Substitutions in a minibinder against GspG

The target is the type II secretion system protein GspG from Pseudomonadota.

Target sequence: MARPPPPAAPPHRPAPALIVPNVIGRADDARATAARTDVNNLMQALKLYRLDNQRYPTADQGLQALLTRPTAGPAAPNWKPYVEKLPSDPWGKPYQYLNPGIKGEIDVFSLGADGQPGGEGNNADIGSWQ

Starting binder sequence: GEESEEEKKARRERILQELRARLAKAKGLPKKRKALEKRLENEPDPDKLLLFGQVEVNRFVAAVRAAAAQ

Modelled complex:
């Protein structure tokens, strides 16, 4: 069977000097910027947790350990609140926390628009390794 | 470095056992747990198991906690 042709991108018409911004690209850029800010803030909180308590939260303790003192798993002897609330990523999903991490000792990331871990090109997950 | 088939199989088994231990601690959603256990056992690639398995087990644990909180 012949593969259908891909939909053609509209040609960039050589027109007068006006350039129309790509509206779709701007929305994705704003979301990526917001996610990076959240990931950076969560990583900062995790580093303080480790400094105070001698380890990062376990995978089961999760990012929740930044908001409430963990009651299961390794104790957090010098715990204090590290965040006032846990943000959702710009696509309304929870940020992911891995311990052990794939890219770092721990990983914090948003899955981005596709909502799936890994995936082609969408290792464009917005993550702490960046 | 190149990992032998035996080393790859051993690494996969360690990852699987750690993920299974986490699932066993999460009390709730027994049908979802059984389904997830089967999916993990059927993933032969240790790299995929480590990434997707951790994400899916984290999601399962969150779902158990959400169900317990009502």
């Amino acid at each position: 069977m012949a593969r259908p042709p891909p939909p053609a991108a509209p040609p960039h018409r050589p027109a007068p000097a006006l350039i129309v911004p790509n509206v779709i690209g701007r929305a994705d850029d704003a979301r990526a910027t917001a996610a990076r800010t959240d990931v950076n803030n969560l990583m900062q909180a995790l580093k303080l947790y480790r400094l105070d308590n001698q380890r990062y939260p376990t995978a089961d303790q999760g990012l929740q350990a930044l908001l409430t003192r963990p009651t299961a798993g390794p104790a957090a002897p010098n715990w204090k609140p590290y965040v006032e609330k846990l943000p959702s990523d710009p696509w309304g999903k929870p940020y992911q926390y891995l311990n052990p991490g794939i890219k770092g000792e721990i990983d914090v990331f948003s899955l981005g628009a596709d909502g799936q871990p890994g995936g082609e090109g969408n290792n464009a997950d917005i993550g702490s390794w960046q | 470095g190149e990992e032998s088939e035996e080393e790859k199989k051993a690494r996969r088994e360690r990852i699987l056992q750690e993920l299974r231990a986490r699932l066993a601690k999460a009390k709730g959603l027994p049908k979802k747990r059984k389904a997830l256990e089967k999916r993990l056992e059927n993933e032969p690639d240790p790299d995929k198991l480590l990434l997707f398995g951790q994400v899916e087990v984290n999601r399962f644990v969150a779902a158990v906690r959400a169900a317990a909180a009502q």

All structures and binding effects described here are computed predictions, and none has been measured.

The first mutant puts Val61→Lys and Arg65→Asn into helix 3 of the starting binder, the initial parent sequence. Val61 only grazes target Asp60, while Arg65 hydrogen-bonds to that residue's backbone. The pair likely makes the binder looser than the parent sequence and is dropped. The mutant has no reliable predicted placement on the target. Asparagine may be too short to keep the hydrogen bond, though the lysine could also contribute.

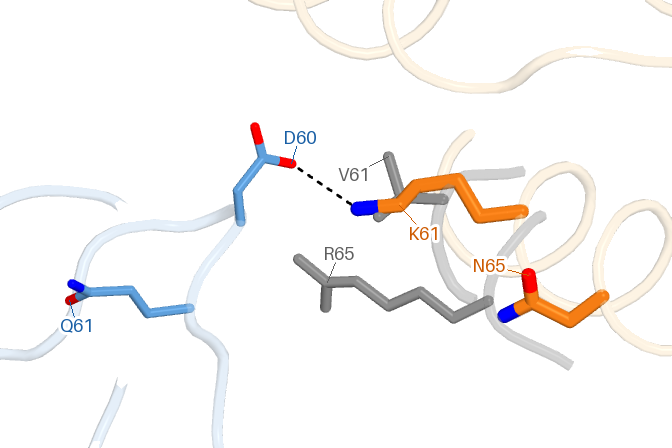
Val61→Lys and Arg65→Asn near target Asp60 and Gln61, with old side chains in gray, new ones in orange and target residues in blue. The close-ups each come from a single predicted structure, whose polar contacts are dashed; the text follows the consensus of the predictions, so the two can differ.

The next substitutions are Leu51→Ile and Arg65→Glu. Binder Leu51 rests against target Ile102 and Pro117, and Arg65 bonds to the backbone of target Asp60. The predicted consequence is that binding worsens sharply, and no bound arrangement is trustworthy. Glutamate cannot donate arginine's hydrogen bond and may be repelled by the aspartate, but its effect cannot be separated from that of the isoleucine.

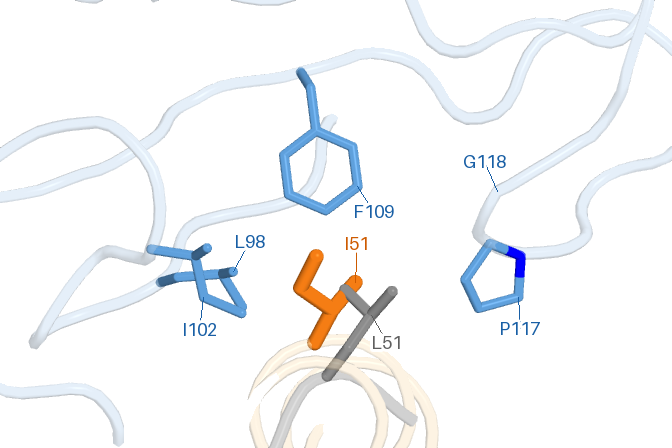
Leu51→Ile with target Leu98, Ile102, Phe109 and Pro117.

Arg22→Pro in helix 1 comes with Arg59→Glu in helix 3. Binder Arg22 lies against target Ala59 and Asp60 and forms a salt bridge with the latter, while binder Arg59 hydrogen-bonds to the backbone of target Gly115. Carrying both, the binder is expected to attach far less firmly. Its contacts are uncertain. Proline removes the bridging charge and may distort the helix, and glutamate offers the backbone no donor.

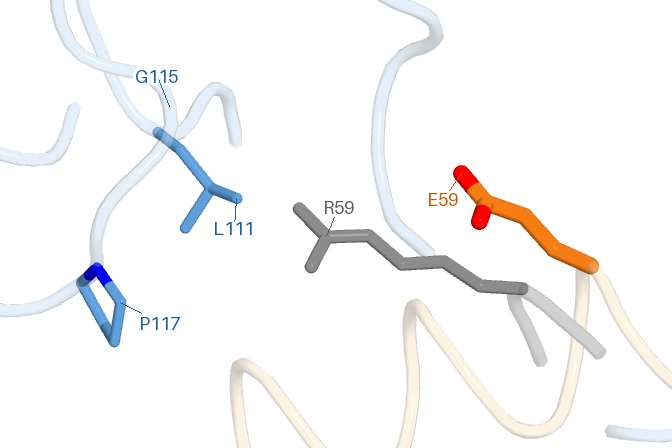
Arg59→Glu with target Leu111, Gly115 and Pro117.

Phe52→Tyr and Arg59→Thr alter two binder residues facing one target loop, where Phe52 touches Pro117 and Arg59 bonds to the Gly115 backbone. Given these substitutions, the model expects diminished binding. Tyr52 still meets the proline, but Thr59 has no lasting contact. The lost hydrogen bond is a plausible cause, although the added tyrosine hydroxyl may have its own cost.

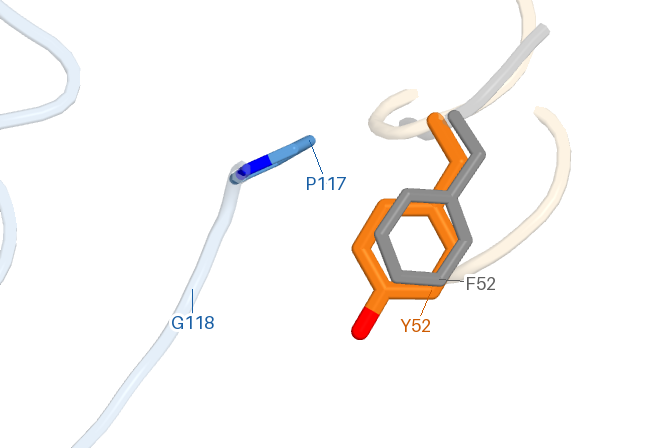
Phe52→Tyr beside target Pro117 and Gly118.

Arg22→Ile replaces the binder's salt-bridge partner for target Asp60, and Val61→Ala shortens a side chain that just brushes the same aspartate. Outcome: binder likely much looser than the parent sequence. No dependable complex emerges. Isoleucine can pack but cannot pair with a carboxylate, which suggests that the charge matters, with the alanine's share unknown.

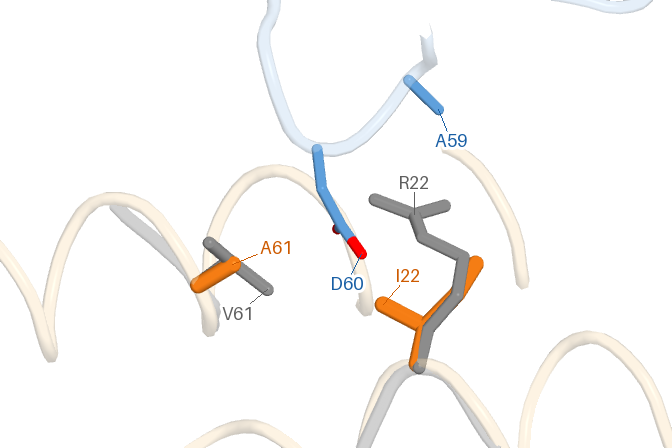
Arg22→Ile and Val61→Ala with target Ala59 and Asp60.

Lys34→Glu and Leu40→Ile both fall in binder helix 2, where neither original residue keeps contact with the target. Together they likely make the binder tighter, and this mutant becomes the parent sequence. Neither new residue engages the target, so contacts do not explain the gain. An indirect effect through overall charge or helix packing is possible.

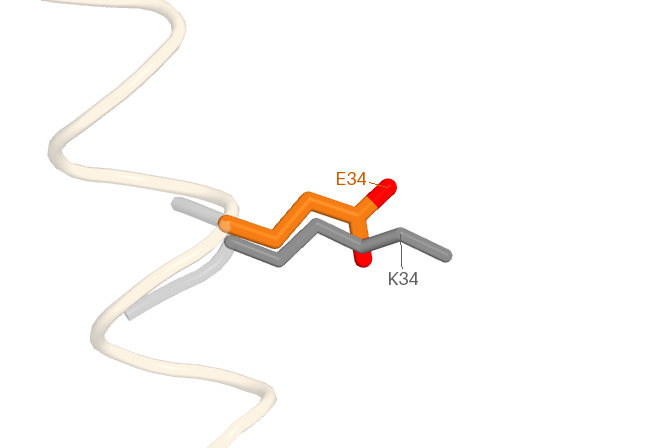
Lys34→Glu in the binder, with no target residue close enough to be drawn.

Gln17→Ala in helix 1 accompanies Val55→Leu in helix 3. Gln17 has no regular target partner, and in the current parent sequence Val55 touches target Phe109 and Pro117. For this pair, the prediction is that binding improves, and both substitutions join the parent sequence. Ala17 stays out of contact, while Leu55 meets target Gln96, Leu98 and Pro117. The longer leucine may fill the space over the target strand better, though it is not tested alone. Binder Arg59 loses its hydrogen bond to target Gly115, so that bond appears dispensable here.

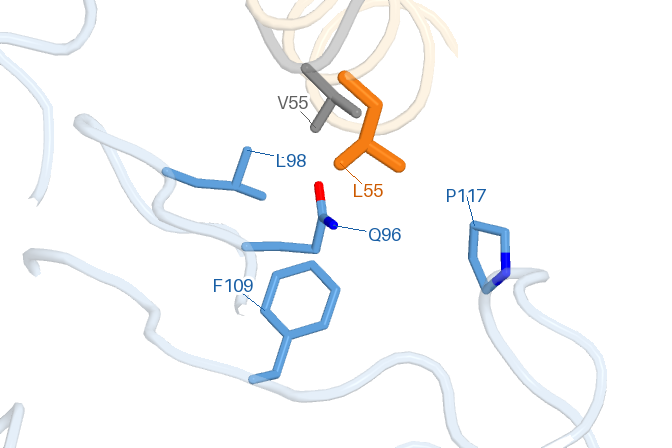
Val55→Leu among target Gln96, Leu98, Phe109 and Pro117.

The next mutant combines Arg14→Ser, at a helix 1 position without steady target contact, and Arg65→Tyr, at the hydrogen bond to the target Asp60 backbone. With these, the binder is predicted to attach much less firmly. Ser14 finds no partner, and Tyr65 only skims the aspartate. The rigid ring probably cannot place a donor where flexible arginine does, although losing Arg14 may also matter.

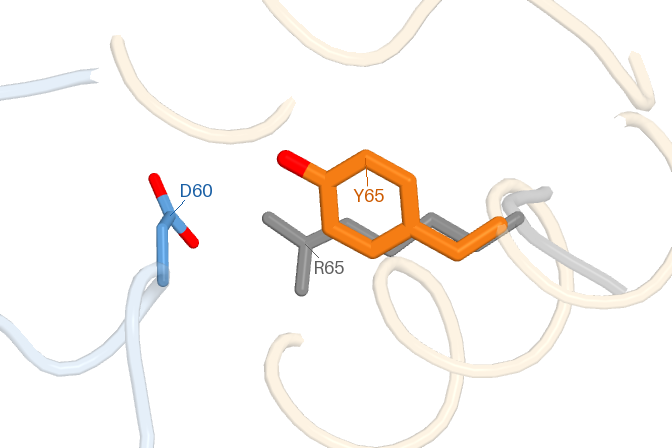
Arg65→Tyr beside target Asp60.

Arg11→Pro and Arg65→Ala likewise change a noncontacting arginine in binder helix 1 and the arginine bonded to target Asp60. The model expects greatly diminished binding. Neither new residue holds a target contact. Alanine cannot supply the side-chain hydrogen bond, and proline may disrupt the helix, so either could account for the loss.

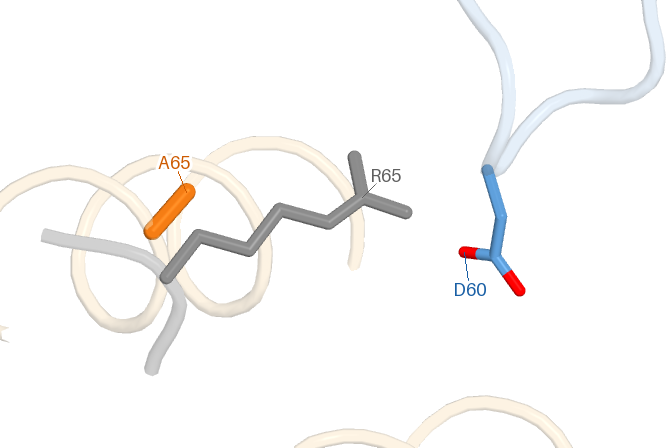
Arg65→Ala beside target Asp60.

Leu51→Met is paired with the reversion Leu55→Val. Binder Leu51 sits against target Ile102 and Pro117, and Leu55 against target Gln96, Leu98 and Pro117. Outcome: binder likely looser than the parent sequence. Met51 trades target Pro117 for Phe109, and Val55 trades target Leu98 for Phe109. Elsewhere, binder Leu50 reaches target Pro100, and binder Gln54 and Arg59 gain hydrogen bonds to the backbones of target Asn99 and Gly115, respectively. These additions do not compensate, perhaps because the two leucines fit the nonpolar surface more closely.

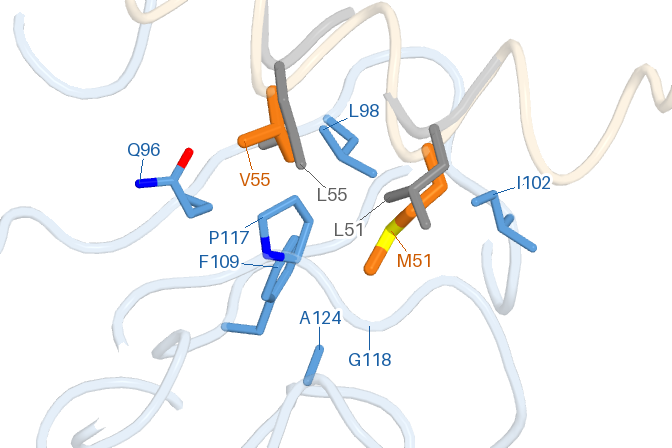
Leu51→Met and Leu55→Val with target Gln96, Leu98, Ile102, Phe109 and Pro117.

Asn58→Ile and Val61→Ile sit about a turn apart on binder helix 3. Asn58 hydrogen-bonds to the backbone of target Tyr97, in a strand, and Val61 lightly touches target Asp60. The substitutions likely make the binder far looser than the parent sequence. The mutant cannot be placed with confidence. Isoleucine at 58 may leave a polar backbone group covered without a partner, and extra bulk at 61 could add strain.

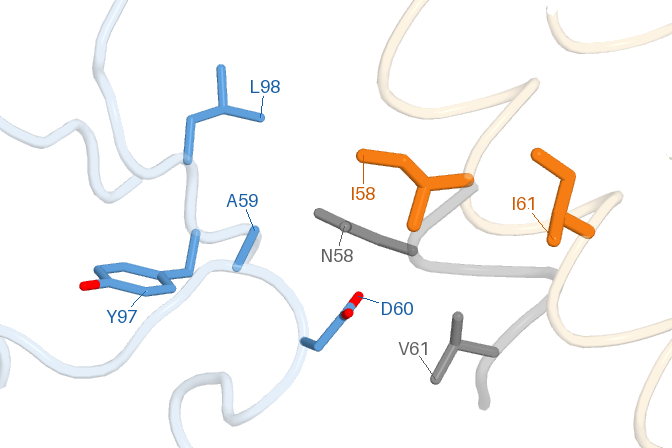
Asn58→Ile and Val61→Ile with target Ala59, Asp60, Tyr97 and Leu98.

Leu51→Ile returns, now with Gln54→Phe. Binder Leu51 contacts target Ile102 and Pro117, while Gln54 lies over target Leu98 and hydrogen-bonds to the backbone of target Pro100. The computed consequence is that binding worsens greatly, with no credible bound geometry. Phenylalanine lacks the bonding amide, and isoleucine branches nearer the backbone than leucine, so both polarity and shape may be involved.

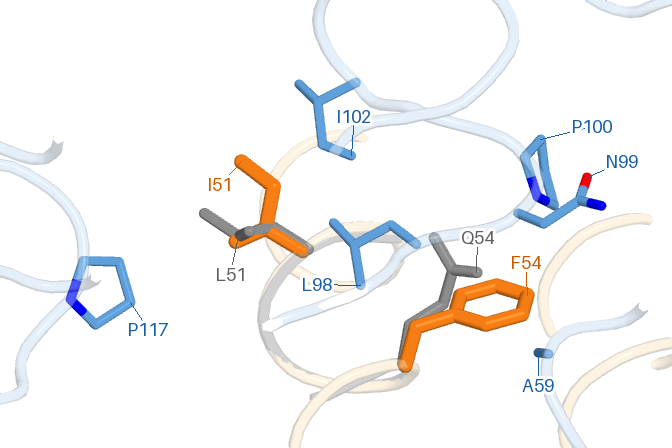
Leu51→Ile and Gln54→Phe with target Leu98, Pro100, Ile102 and Pro117.

Arg11→Thr and Arg14→Met remove two positive charges from binder helix 1, neither in sustained contact with the target. Carrying them, the binder is expected to hold on far less firmly. The new residues also lack steady contacts, leaving the loss unexplained at the interface. The arginines might support the binder's fold or contribute longer-range attraction.

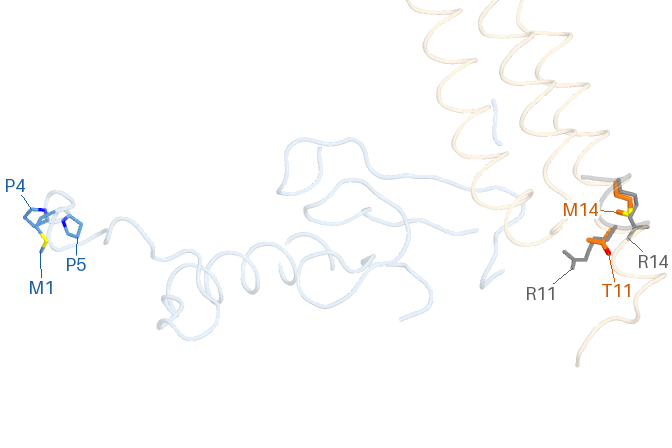
Arg11→Thr and Arg14→Met with target Met1, Pro4 and Pro5.

Glu3→Asp changes a noncontacting loop residue of the binder, and Leu55→Met changes the side chain resting on target Gln96, Leu98 and Pro117. Given this pair, strongly diminished binding is expected. Met55 touches target Leu111 and Pro117 but leaves Gln96 and Leu98, while binder Gln54 gains a hydrogen bond to the target Asn99 backbone. Like valine, methionine misses target Leu98, which suggests that this contact is valuable, though a contribution from Asp3 is not excluded.

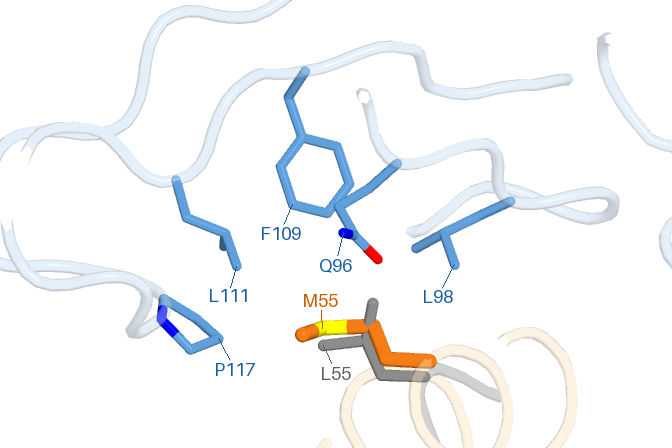
Leu55→Met among target Gln96, Leu98, Phe109, Leu111 and Pro117.

Glu3→Asp, away from the interface, is next combined with Gln54→Leu. Binder Gln54 both covers target Leu98 and bonds to the target Pro100 backbone. Outcome: binder likely far looser than the parent sequence. Its position on the target is unresolved. Leucine is close to glutamine in size but has no polar group, so the missing hydrogen bond is a reasonable suspect. Again, the effect of Asp3 is not isolated.

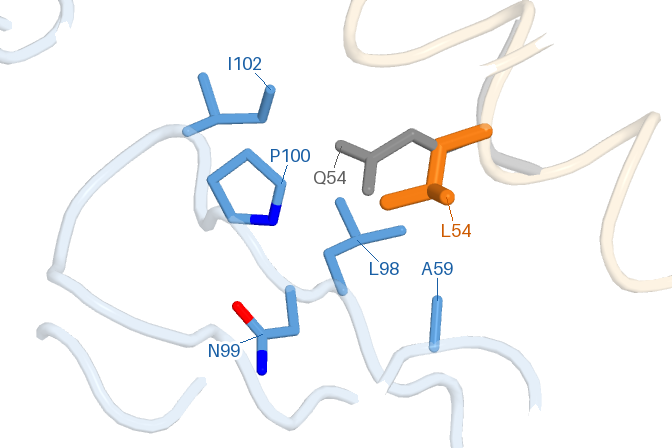
Gln54→Leu with target Leu98, Asn99, Pro100 and Ile102.

Arg22→Ala and Leu55→Asp affect two patches, the binder's salt bridge to target Asp60 and its packing against target Gln96, Leu98 and Pro117. They likely make the binder much looser than the parent sequence. New contacts cannot be assigned reliably. Alanine cannot form the salt bridge, and burying aspartate against leucine and proline is probably costly.

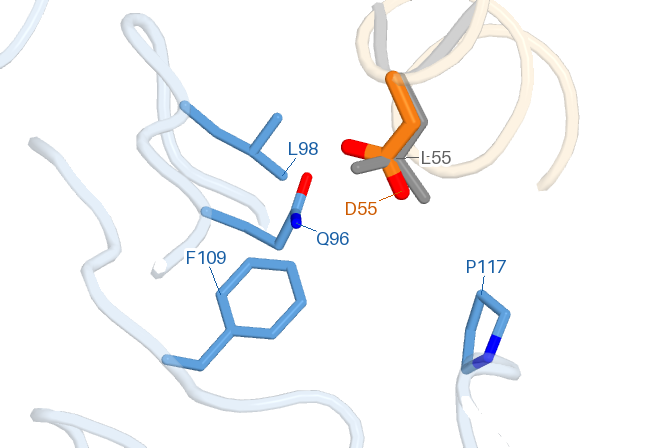
Leu55→Asp with target Gln96, Leu98, Phe109 and Pro117.

Arg22→Tyr comes with Gln54→His. Binder Arg22 engages target Ala59 and Asp60, and Gln54 engages target Leu98 and the Pro100 backbone. Here the prediction is that binding worsens severely, and no convincing complex results. Tyrosine lacks the positive charge, as do all the other replacements tried at 22. Histidine can form hydrogen bonds, but its ring may not reproduce glutamine's reach and geometry.

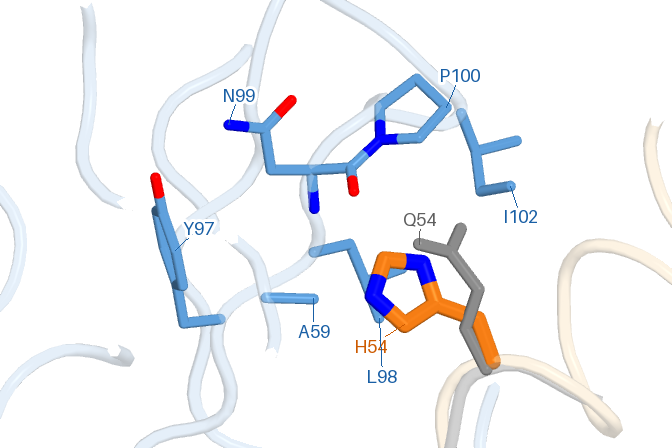
Gln54→His with target Tyr97, Leu98, Asn99 and Pro100.

The best design carries Gln17→Ala, Lys34→Glu, Leu40→Ile and Val55→Leu. It is predicted to bind far better than the starting binder, with moderate confidence in its modelled interface.

Final binder sequence: GEESEEEKKARRERILAELRARLAKAKGLPKKREALEKRIENEPDPDKLLLFGQLEVNRFVAAVRAAAAQ

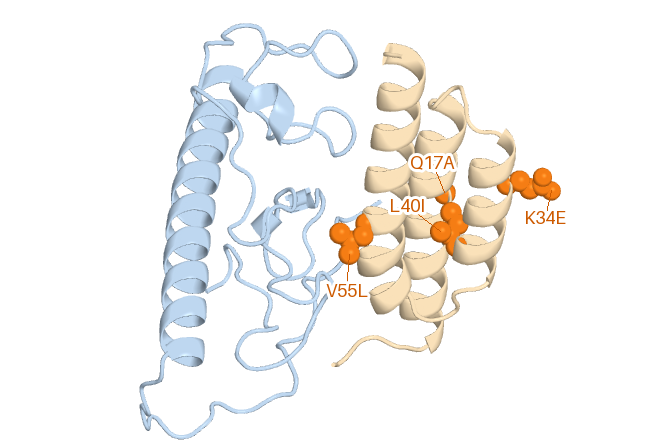
The final complex, with the target in pale blue, the binder in pale orange and side chains that differ from the start as orange spheres.

The predictions favor a binder whose helix 3 combines nonpolar packing with hydrogen bonds to the GspG backbone. Binder Leu50 and Leu51 cover target Ile102, and binder Leu51, Phe52 and Leu55 gather around target Pro117. Leucine appears to suit position 55 best, reaching target Leu98 where valine and methionine do not. The favored polar residues on the binder are Gln54 for the target backbone at Pro100, Asn58 for that at Tyr97, and the long donor Arg65 for that at Asp60. From helix 1, Arg22 supplies a positive charge to the side chain of the same aspartate.

The predictions argue against replacing Arg22 or Arg65, exchanging the amides at 54 and 58 for nonpolar or ring side chains, putting a negative charge at 55, or introducing proline into helix 1. They also favor keeping Leu51, along with Arg11, Arg14 and the Glu34 and Ile40 pair, although these last four have no steady target contact. Every mutant carries two substitutions, so each preference for a single position remains an inference.